# A nanobody against the phosphocarrier protein HPr

The starting design was a nanobody modelled against a largely helical surface of the bacterial phosphocarrier protein HPr.

Target sequence: MEDLSPKILQRVVKIKNPNGFHMRPKAAFVEAAMRFASDVKLIWEGQAFNGKSMFELMLVAAAEDSEVTLEVFGSDSLLALQELEKVLAEEDASIPS

Starting nanobody: QVQLVESGGGLVQAGGSLRLSCAASGFTSRILIMGWYRQAPGKEREFVAAIKVSSGILYYADSVKGRFTISRDNAKNTVYLQMNSLKPEDTAVYYCAVLARSIYGPGRLEIYWGQGTQVTVSS

The two are predicted to dock like this:
């Protein structure tokens, strides 16, 4: 019934932060991703970026309402996908409109 | 051949200052990010500070904001880390890091690491 083999999981996530995927959400994403054993990638404009690398995420300039593909692979990939999707979709509490 | 050469580490008392430098050479592709990570004993390597080369935008880890300053000499591909108000928890091996595009793989990114320089802050 349960398949315990590692799986590659993907989900398209829309950036809801009014200022886009800027420094604060990047730092939050890296911190969250580091808690999982799975490999984590963000795919943006056809290019893959290591989601555990602050350096690589500094190259991701996804604006509000743009889409990124979250890709995870590893033993905890389902939990990682669920948690990291929440982090990407989260709005900064201090951002007025 | 790619080389990253760090210097400037050492022993300093809490509240003191050190300046690290890293000279990058041998890169045949465009350098995208230059910066610093650190690794304390028994901990994972963690981000400290970086410069996005194309824009000059600076990024800092929260733990070092206001105390550390990263800068770059464009003419020499050299990055510096001025570390002020040092604390014992800043004790670590500091690694220069460079993110560049691979010339042998479309869209591939590579991180290059220096050998590290020890910074020890005594209380």
């Amino acid at each position: 019934m349960e398949d315990l083999s590692p799986k590659i999981l993907q989900r398209v996530v829309k950036i809801k932060n009014p200022n886009g995927f800027h420094m604060r959400p990047k730092a939050a994403f890296v911190e969250a991703a580091m808690r999982f054993a799975s490999d984590v990638k963000l795919i943006w404009e056809g290019q893959a970026f290591n989601g555990k690398s602050m350096f690589e995420l500094m190259l991701v300039a996804a604006a509000e309402d743009s889409e990124v593909t979250l890709e995870v692979f590893g033993s905890d990939s389902l939990l990682a996908l669920q948690e990291l999707e929440k982090v990407l979709a989260e709005e900064d509490a201090s951002i007025p409109s | 051949q790619v080389q990253l050469v760090e210097s400037g580490g050492g022993l300093v008392q809490a509240g003191g200052s050190l300046r690290l430098s890293c000279a990058a050479s041998g890169f045949t592709s465009r350098i995208l990010i230059m910066g610093w990570y650190r690794q304390a004993p028994g901990k994972e390597r963690e981000f400290v500070a970086a410069i996005k080369v194309s824009s000059g935008i600076l990024y800092y880890a929260d733990s070092v904001k206001g105390r550390f300053t990263i800068s770059r000499d464009n003419a020499k591909n050299t990055v510096y880390l001025q570390m002020n108000s040092l604390k014992p928890e800043d004790t670590a091996v500091y690694y220069c890091a460079v993110l560049a595009r691979s010339i042998y793989g479309p869209g591939r990114l590579e991180i290059y690491w220096g050998q590290g320089t020890q910074v020890t802050v005594s209380s």

Residues are numbered sequentially along each chain, without an antibody numbering scheme. All structures and binding effects described here were computed, and none was measured.

The nanobody met target F55, M58 and L59 with all three CDR loops and part of its framework. Its I33, Y37, F47, A50, A97 and L99 surrounded target F55, while its L32, E44, Y59, G107 and L109 made contacts farther out. This design was the current lead when the trials began.

## Around target F55

Trial 1 made the substitution A50→I in CDR2, where the alanine lay against target F55 and M58. The variant scored far below the current lead, and no reliable pose emerged. A branched side chain probably needed more room than these two target residues left.

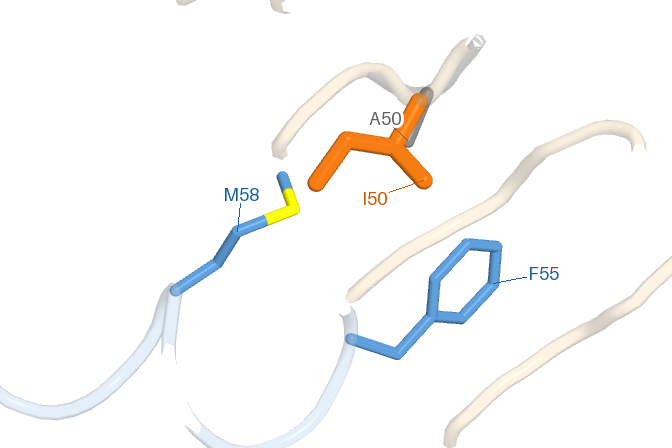
A50→I overlaid on the earlier pose beside target F55 and M58, with the old side chain gray, the new one orange and target residues blue. Only one of the repeated predictions is pictured each time, with dashes for its possible hydrogen bonds; only those that persist from model to model count as bonds in the text.

In CDR3, A97 also rested against target F55, and trial 2 tested A97→I. Computed binding went down, and the nanobody's placement became uncertain. Isoleucine kept the position nonpolar, so its added bulk was the likely difficulty.

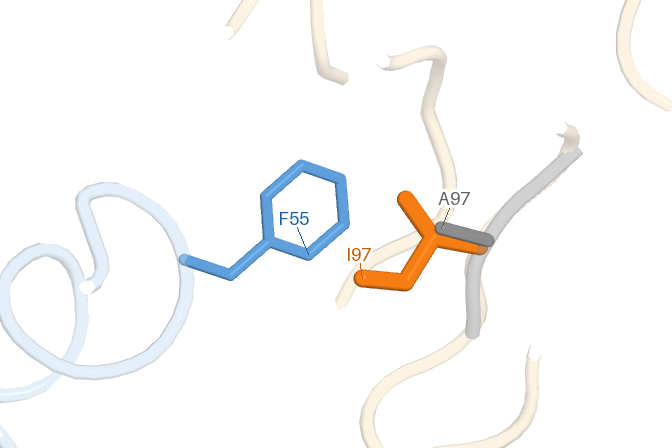
A97→I near target F55.

Trial 3 introduced L99→K in CDR3, replacing a leucine that touched target F55, E56 and L59. By the model, this variant was much less likely to bind, and it had no dependable pose. Although lysine could in principle pair with target E56, its charge was probably costly between the two hydrophobic neighbours.

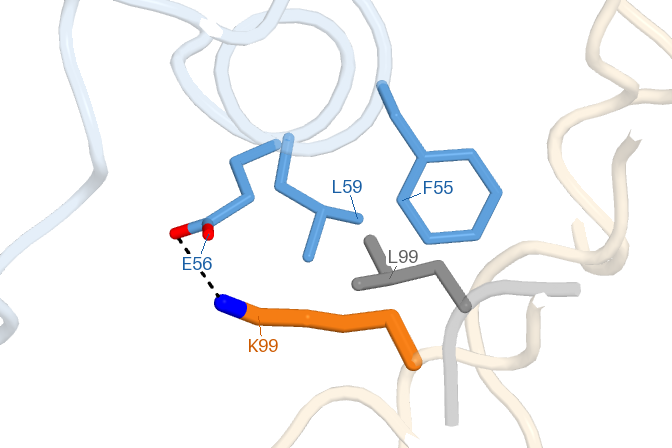
L99→K with target F55, E56 and L59.

I33 in CDR1 spanned target F55, M58 and L59, and trial 4 examined I33→M. The substitution was predicted to be tolerated, with no clear gain, and was not kept. Methionine reached the same three residues, as might be expected of another aliphatic side chain of similar size. Elsewhere, binder Y37 gained a hydrogen bond to the backbone of target F55 and binder F47 reached target M58, while binder L109 lost touch with target L59.

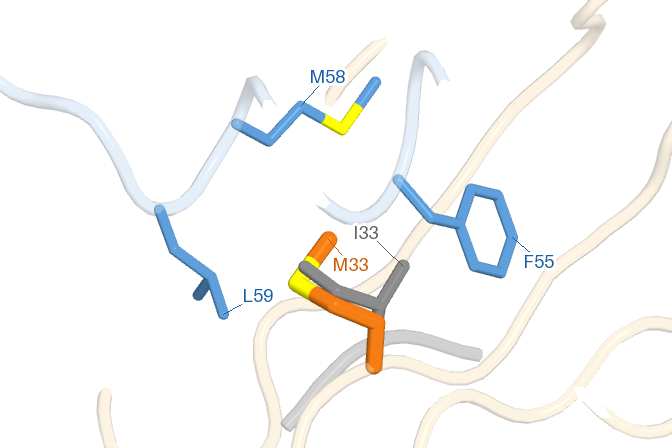
I33→M with target F55, M58 and L59.

## The CDR3 loop

Trial 5 tested I103→P at a position with no persistent target contact. Computed binding hardly moved. Proline made no lasting contact either, and the loop apparently accepted its backbone restriction.

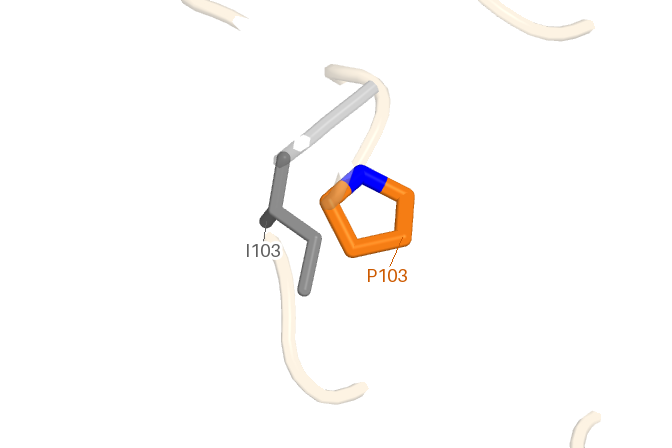
I103→P, with no target residue near enough to draw.

Binder R101 only grazed target Q47 before trial 6 made the substitution R101→F. The variant scored level with the current lead. Phenylalanine found no stable partner, although binder F47 now touched target M23 and binder I111 settled against target F55. The arginine's charge thus seemed dispensable, and the starting design remained the lead.

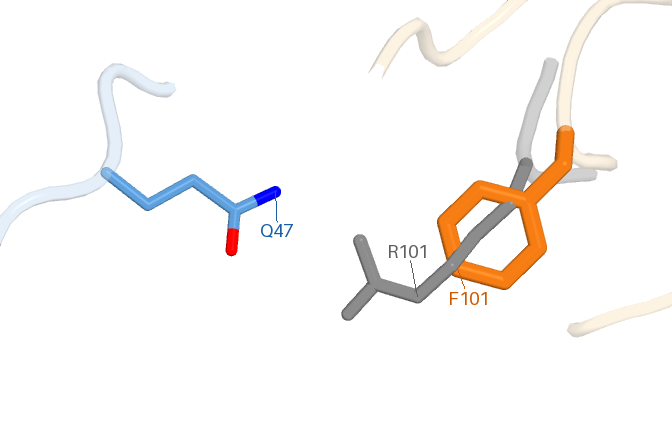
R101→F with target Q47.

## CDR1 and CDR2 beside target M58 and L59

Trial 7 returned to the isoleucine lying across target F55, M58 and L59, with I33→Y. This was predicted to be severely damaging, and the model could not settle on a pose. Since methionine had been accepted, the broad, rigid ring and its hydroxyl probably did not fit a space suited to aliphatic chains.

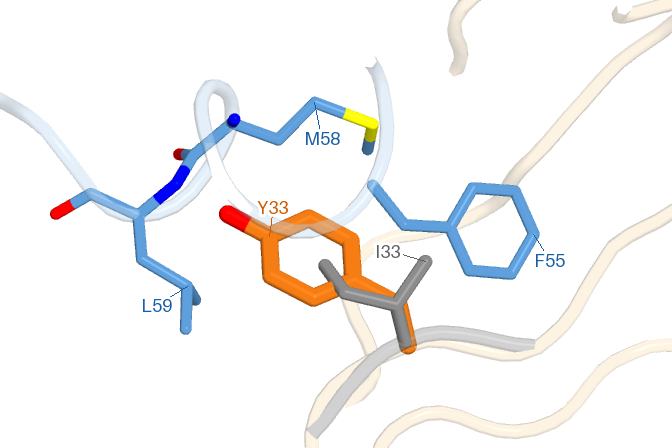
I33→Y overlaid on the earlier pose, with target F55, M58 and L59.

The neighbouring binder residue, L32, leaned on target L59. With L32→D in trial 8, computed binding fell sharply and no trustworthy arrangement was found. Aspartate presumably removed a hydrophobic contact while bringing a charge up to a nonpolar surface.

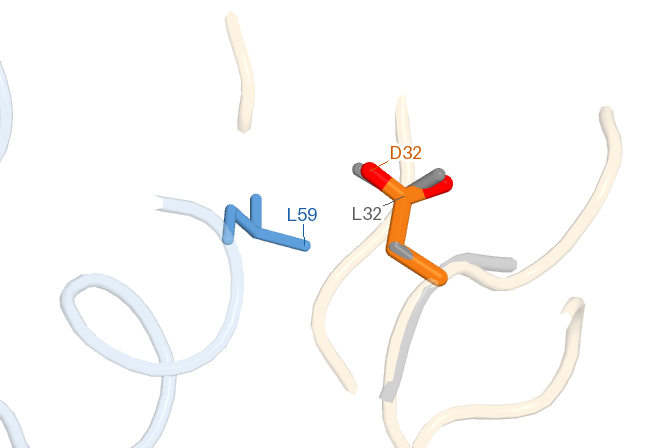
L32→D overlaid on the earlier pose, with target L59.

Trial 9 made I51→L in CDR2, where the isoleucine just brushed target M58. The nanobody was about as likely to bind as before, by the model, so the lead stood. Leucine brushed the same residue, consistent with a conservative exchange at a marginal contact.

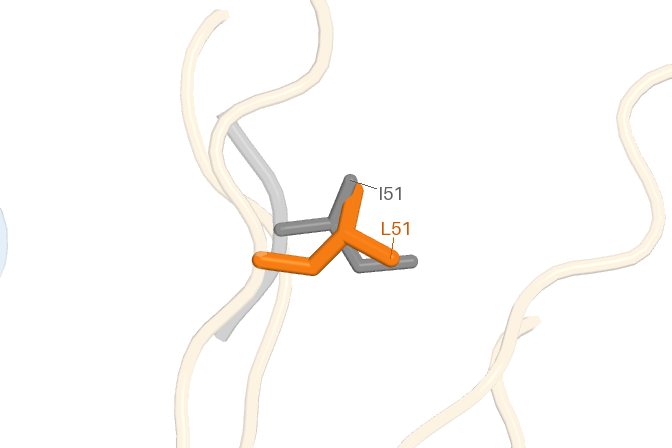
I51→L, with no target residue near enough to draw.

## The floor beneath target F55

G35, at the end of CDR1, made only a glancing contact with target F55. Trial 10 tested G35→S, which scored far below the current lead and left the pose unresolved. Glycine may have mattered for the space it left, so that even serine crowded the target's ring.

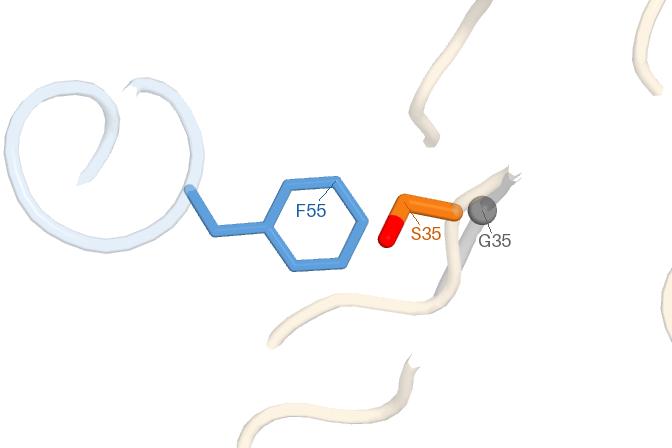
G35→S overlaid on the earlier pose, with target F55.

Trial 11 changed the same glycine, at the edge of target F55, with G35→P. Predicted binding dropped steeply, with no convincing pose. Like serine, proline filled space that glycine left open, and its lack of a backbone NH may also have disturbed the strand.

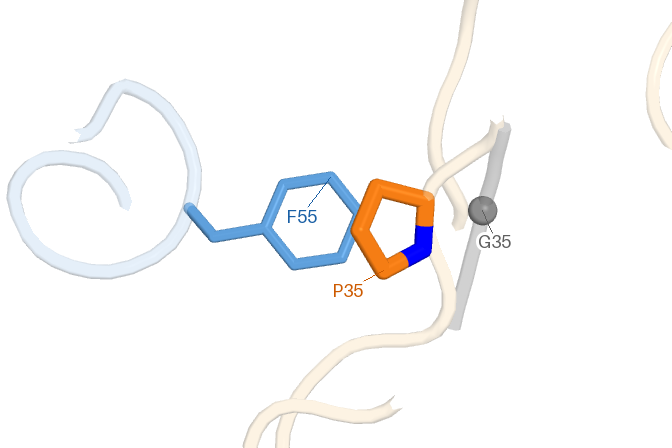
G35→P overlaid on the earlier pose, with target F55.

In trial 12, A97→N replaced the CDR3 alanine adjoining target F55. The substitution was predicted to be highly damaging, and the complex was poorly defined. Both replacements tried here were larger than alanine, which suggested a size limit. Asparagine may also have paid for burying a polar amide.

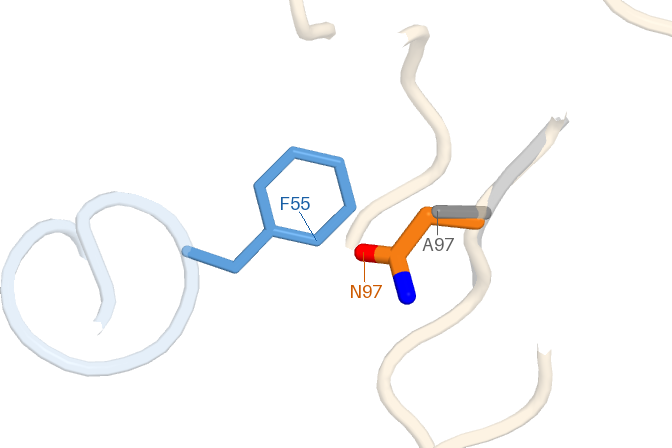
A97→N overlaid on the earlier pose, with target F55.

## Across target M23 and M58

Binder Y59 in CDR2 lay against target M23 and M58, and trial 13 tested Y59→K. The model judged the variant far less likely to bind and could not place it with confidence. Aromatic rings pair well with methionine, and lysine probably gave up that packing while bringing a positive charge near target R24.

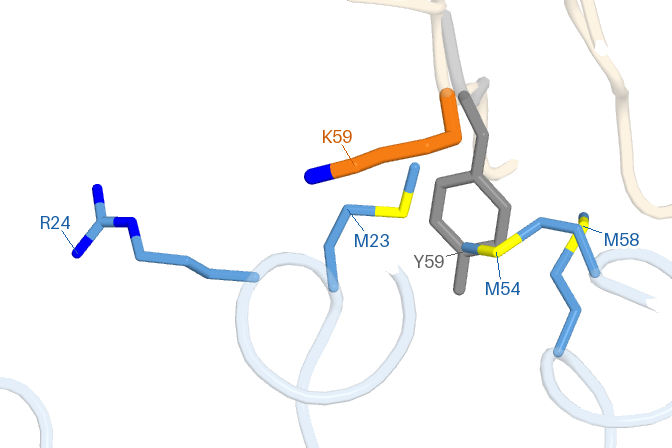
Y59→K overlaid on the earlier pose, with target M23, R24, M54 and M58.

Trial 14 made I33→E at the CDR1 contact with target F55, M58 and L59. It scored well below the current lead, by a wide margin, and yielded no reliable pose. A carboxylate would shed water here with little compensation. Together with the methionine and tyrosine variants, this suggested that the position needed both nonpolar character and moderate size.

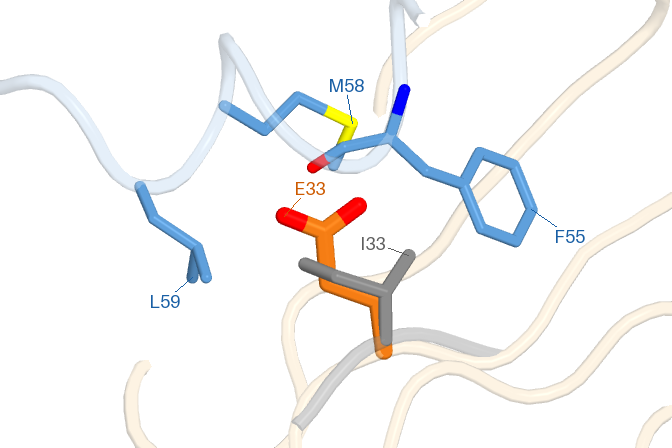
I33→E overlaid on the earlier pose, with target F55, M58 and L59.

## The rim of the interface

G105 in CDR3 had no regular target contact when trial 15 introduced G105→V. Computed binding was essentially unchanged, and the starting design remained the lead. Valine also stayed clear of the target. Binder F47 gained contact with target M23 and binder I111 with target F55, as in trial 6, again without predicted benefit.

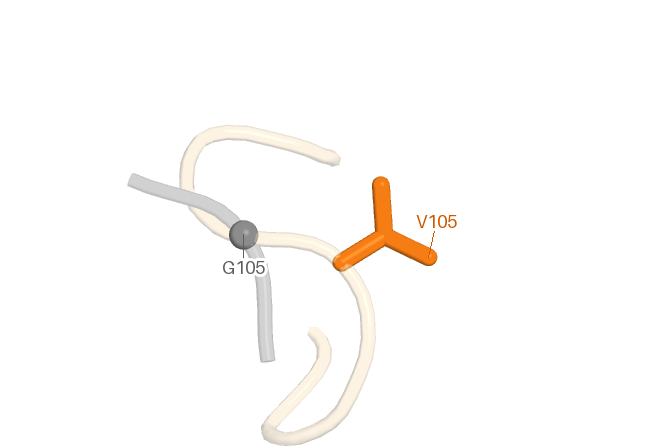
G105→V, with no target residue near enough to draw.

Trial 16 tested I57→K in CDR2, where the isoleucine had no lasting contact with HPr. The substitution was predicted to be advantageous, and the variant became the current lead. Lysine made no steady contact either. Binder F47 reached target M58, but that had also happened in trial 4 without a gain, so the contacts did not explain the result.

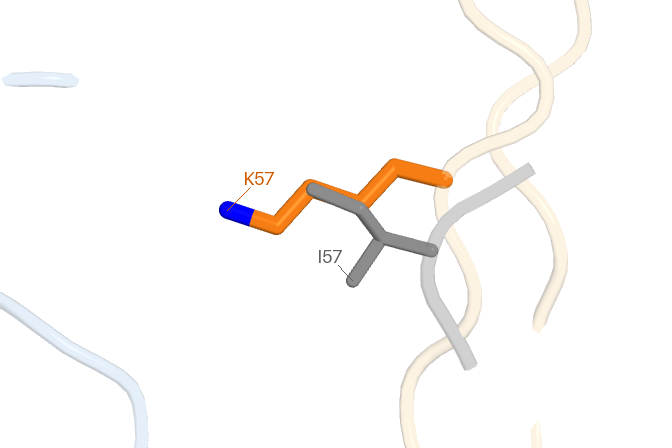
I57→K, with no target residue near enough to draw.

Trial 17 added I111→E to the lead carrying K57, at a CDR3 position that lightly touched target F55. Computed binding went up, and the substitution was retained. Glutamate formed a hydrogen bond with target S53 and lay against target F55. Its methylene groups probably supplied the nonpolar contact while its carboxylate reached a polar partner, which glutamate at position 33 may have lacked.

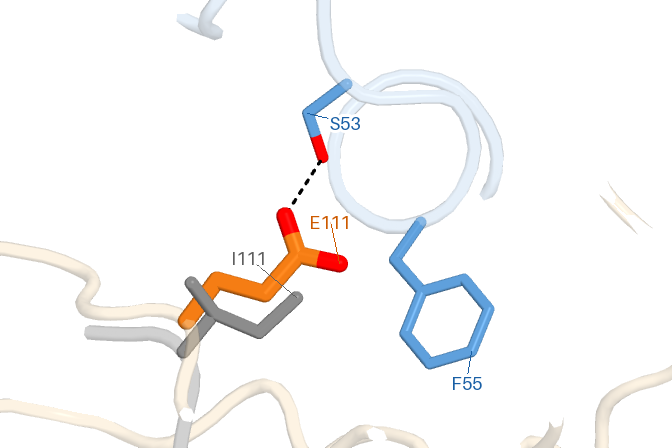
I111→E with target S53 and F55.

## The assembled interface

The best design combined I57→K and I111→E. It scored far above the starting design in predicted binding, although confidence in its modelled interface was only moderate.

Final nanobody: QVQLVESGGGLVQAGGSLRLSCAASGFTSRILIMGWYRQAPGKEREFVAAIKVSSGKLYYADSVKGRFTISRDNAKNTVYLQMNSLKPEDTAVYYCAVLARSIYGPGRLEEYWGQGTQVTVSS

The cluster around target F55 persisted. Binder Y37 and K52 formed hydrogen bonds to the backbones of target F55 and M58, respectively, and binder D62 formed a salt bridge with target R24. The initial contacts of binder L32, E44 and G107 were no longer evident.

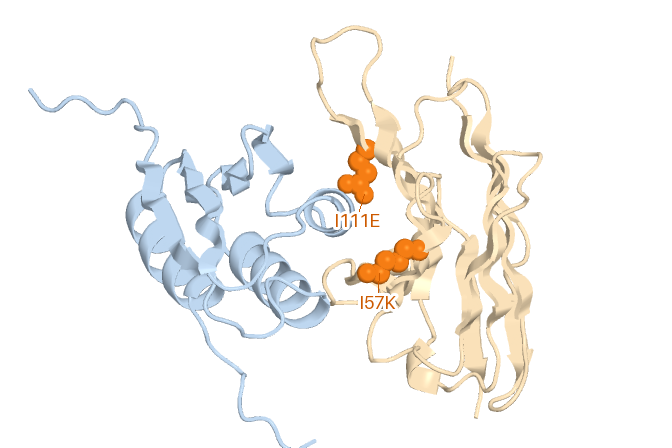
The final complex, with the target pale blue, the binder pale orange and side chains that differ from the start shown as orange spheres.

## What HPr asks of a binder

The predictions favor a close-fitting hydrophobic surface against target F55, M58 and L59. On the binder, that means glycine at 35 and alanine at 50 and 97, apparently to leave room for the target's side chains. Around them, the model prefers isoleucine or methionine at 33, leucine at 99 and tyrosine at 59, the last covering target M23 and M58. Binder Y37, F47 and L109 complete the modelled surface, though they were never varied.

At the margin, the predictions favor glutamate at binder position 111, within reach of target S53, and lysine at 57, for reasons that remain unclear. Positions 51, 101, 103 and 105 each tolerated the one substitution tried. The changes to avoid, by the model, are larger side chains at 35, 50 and 97, tyrosine at 33, and charged replacements for the nonpolar contacts at 32, 33, 59 and 99.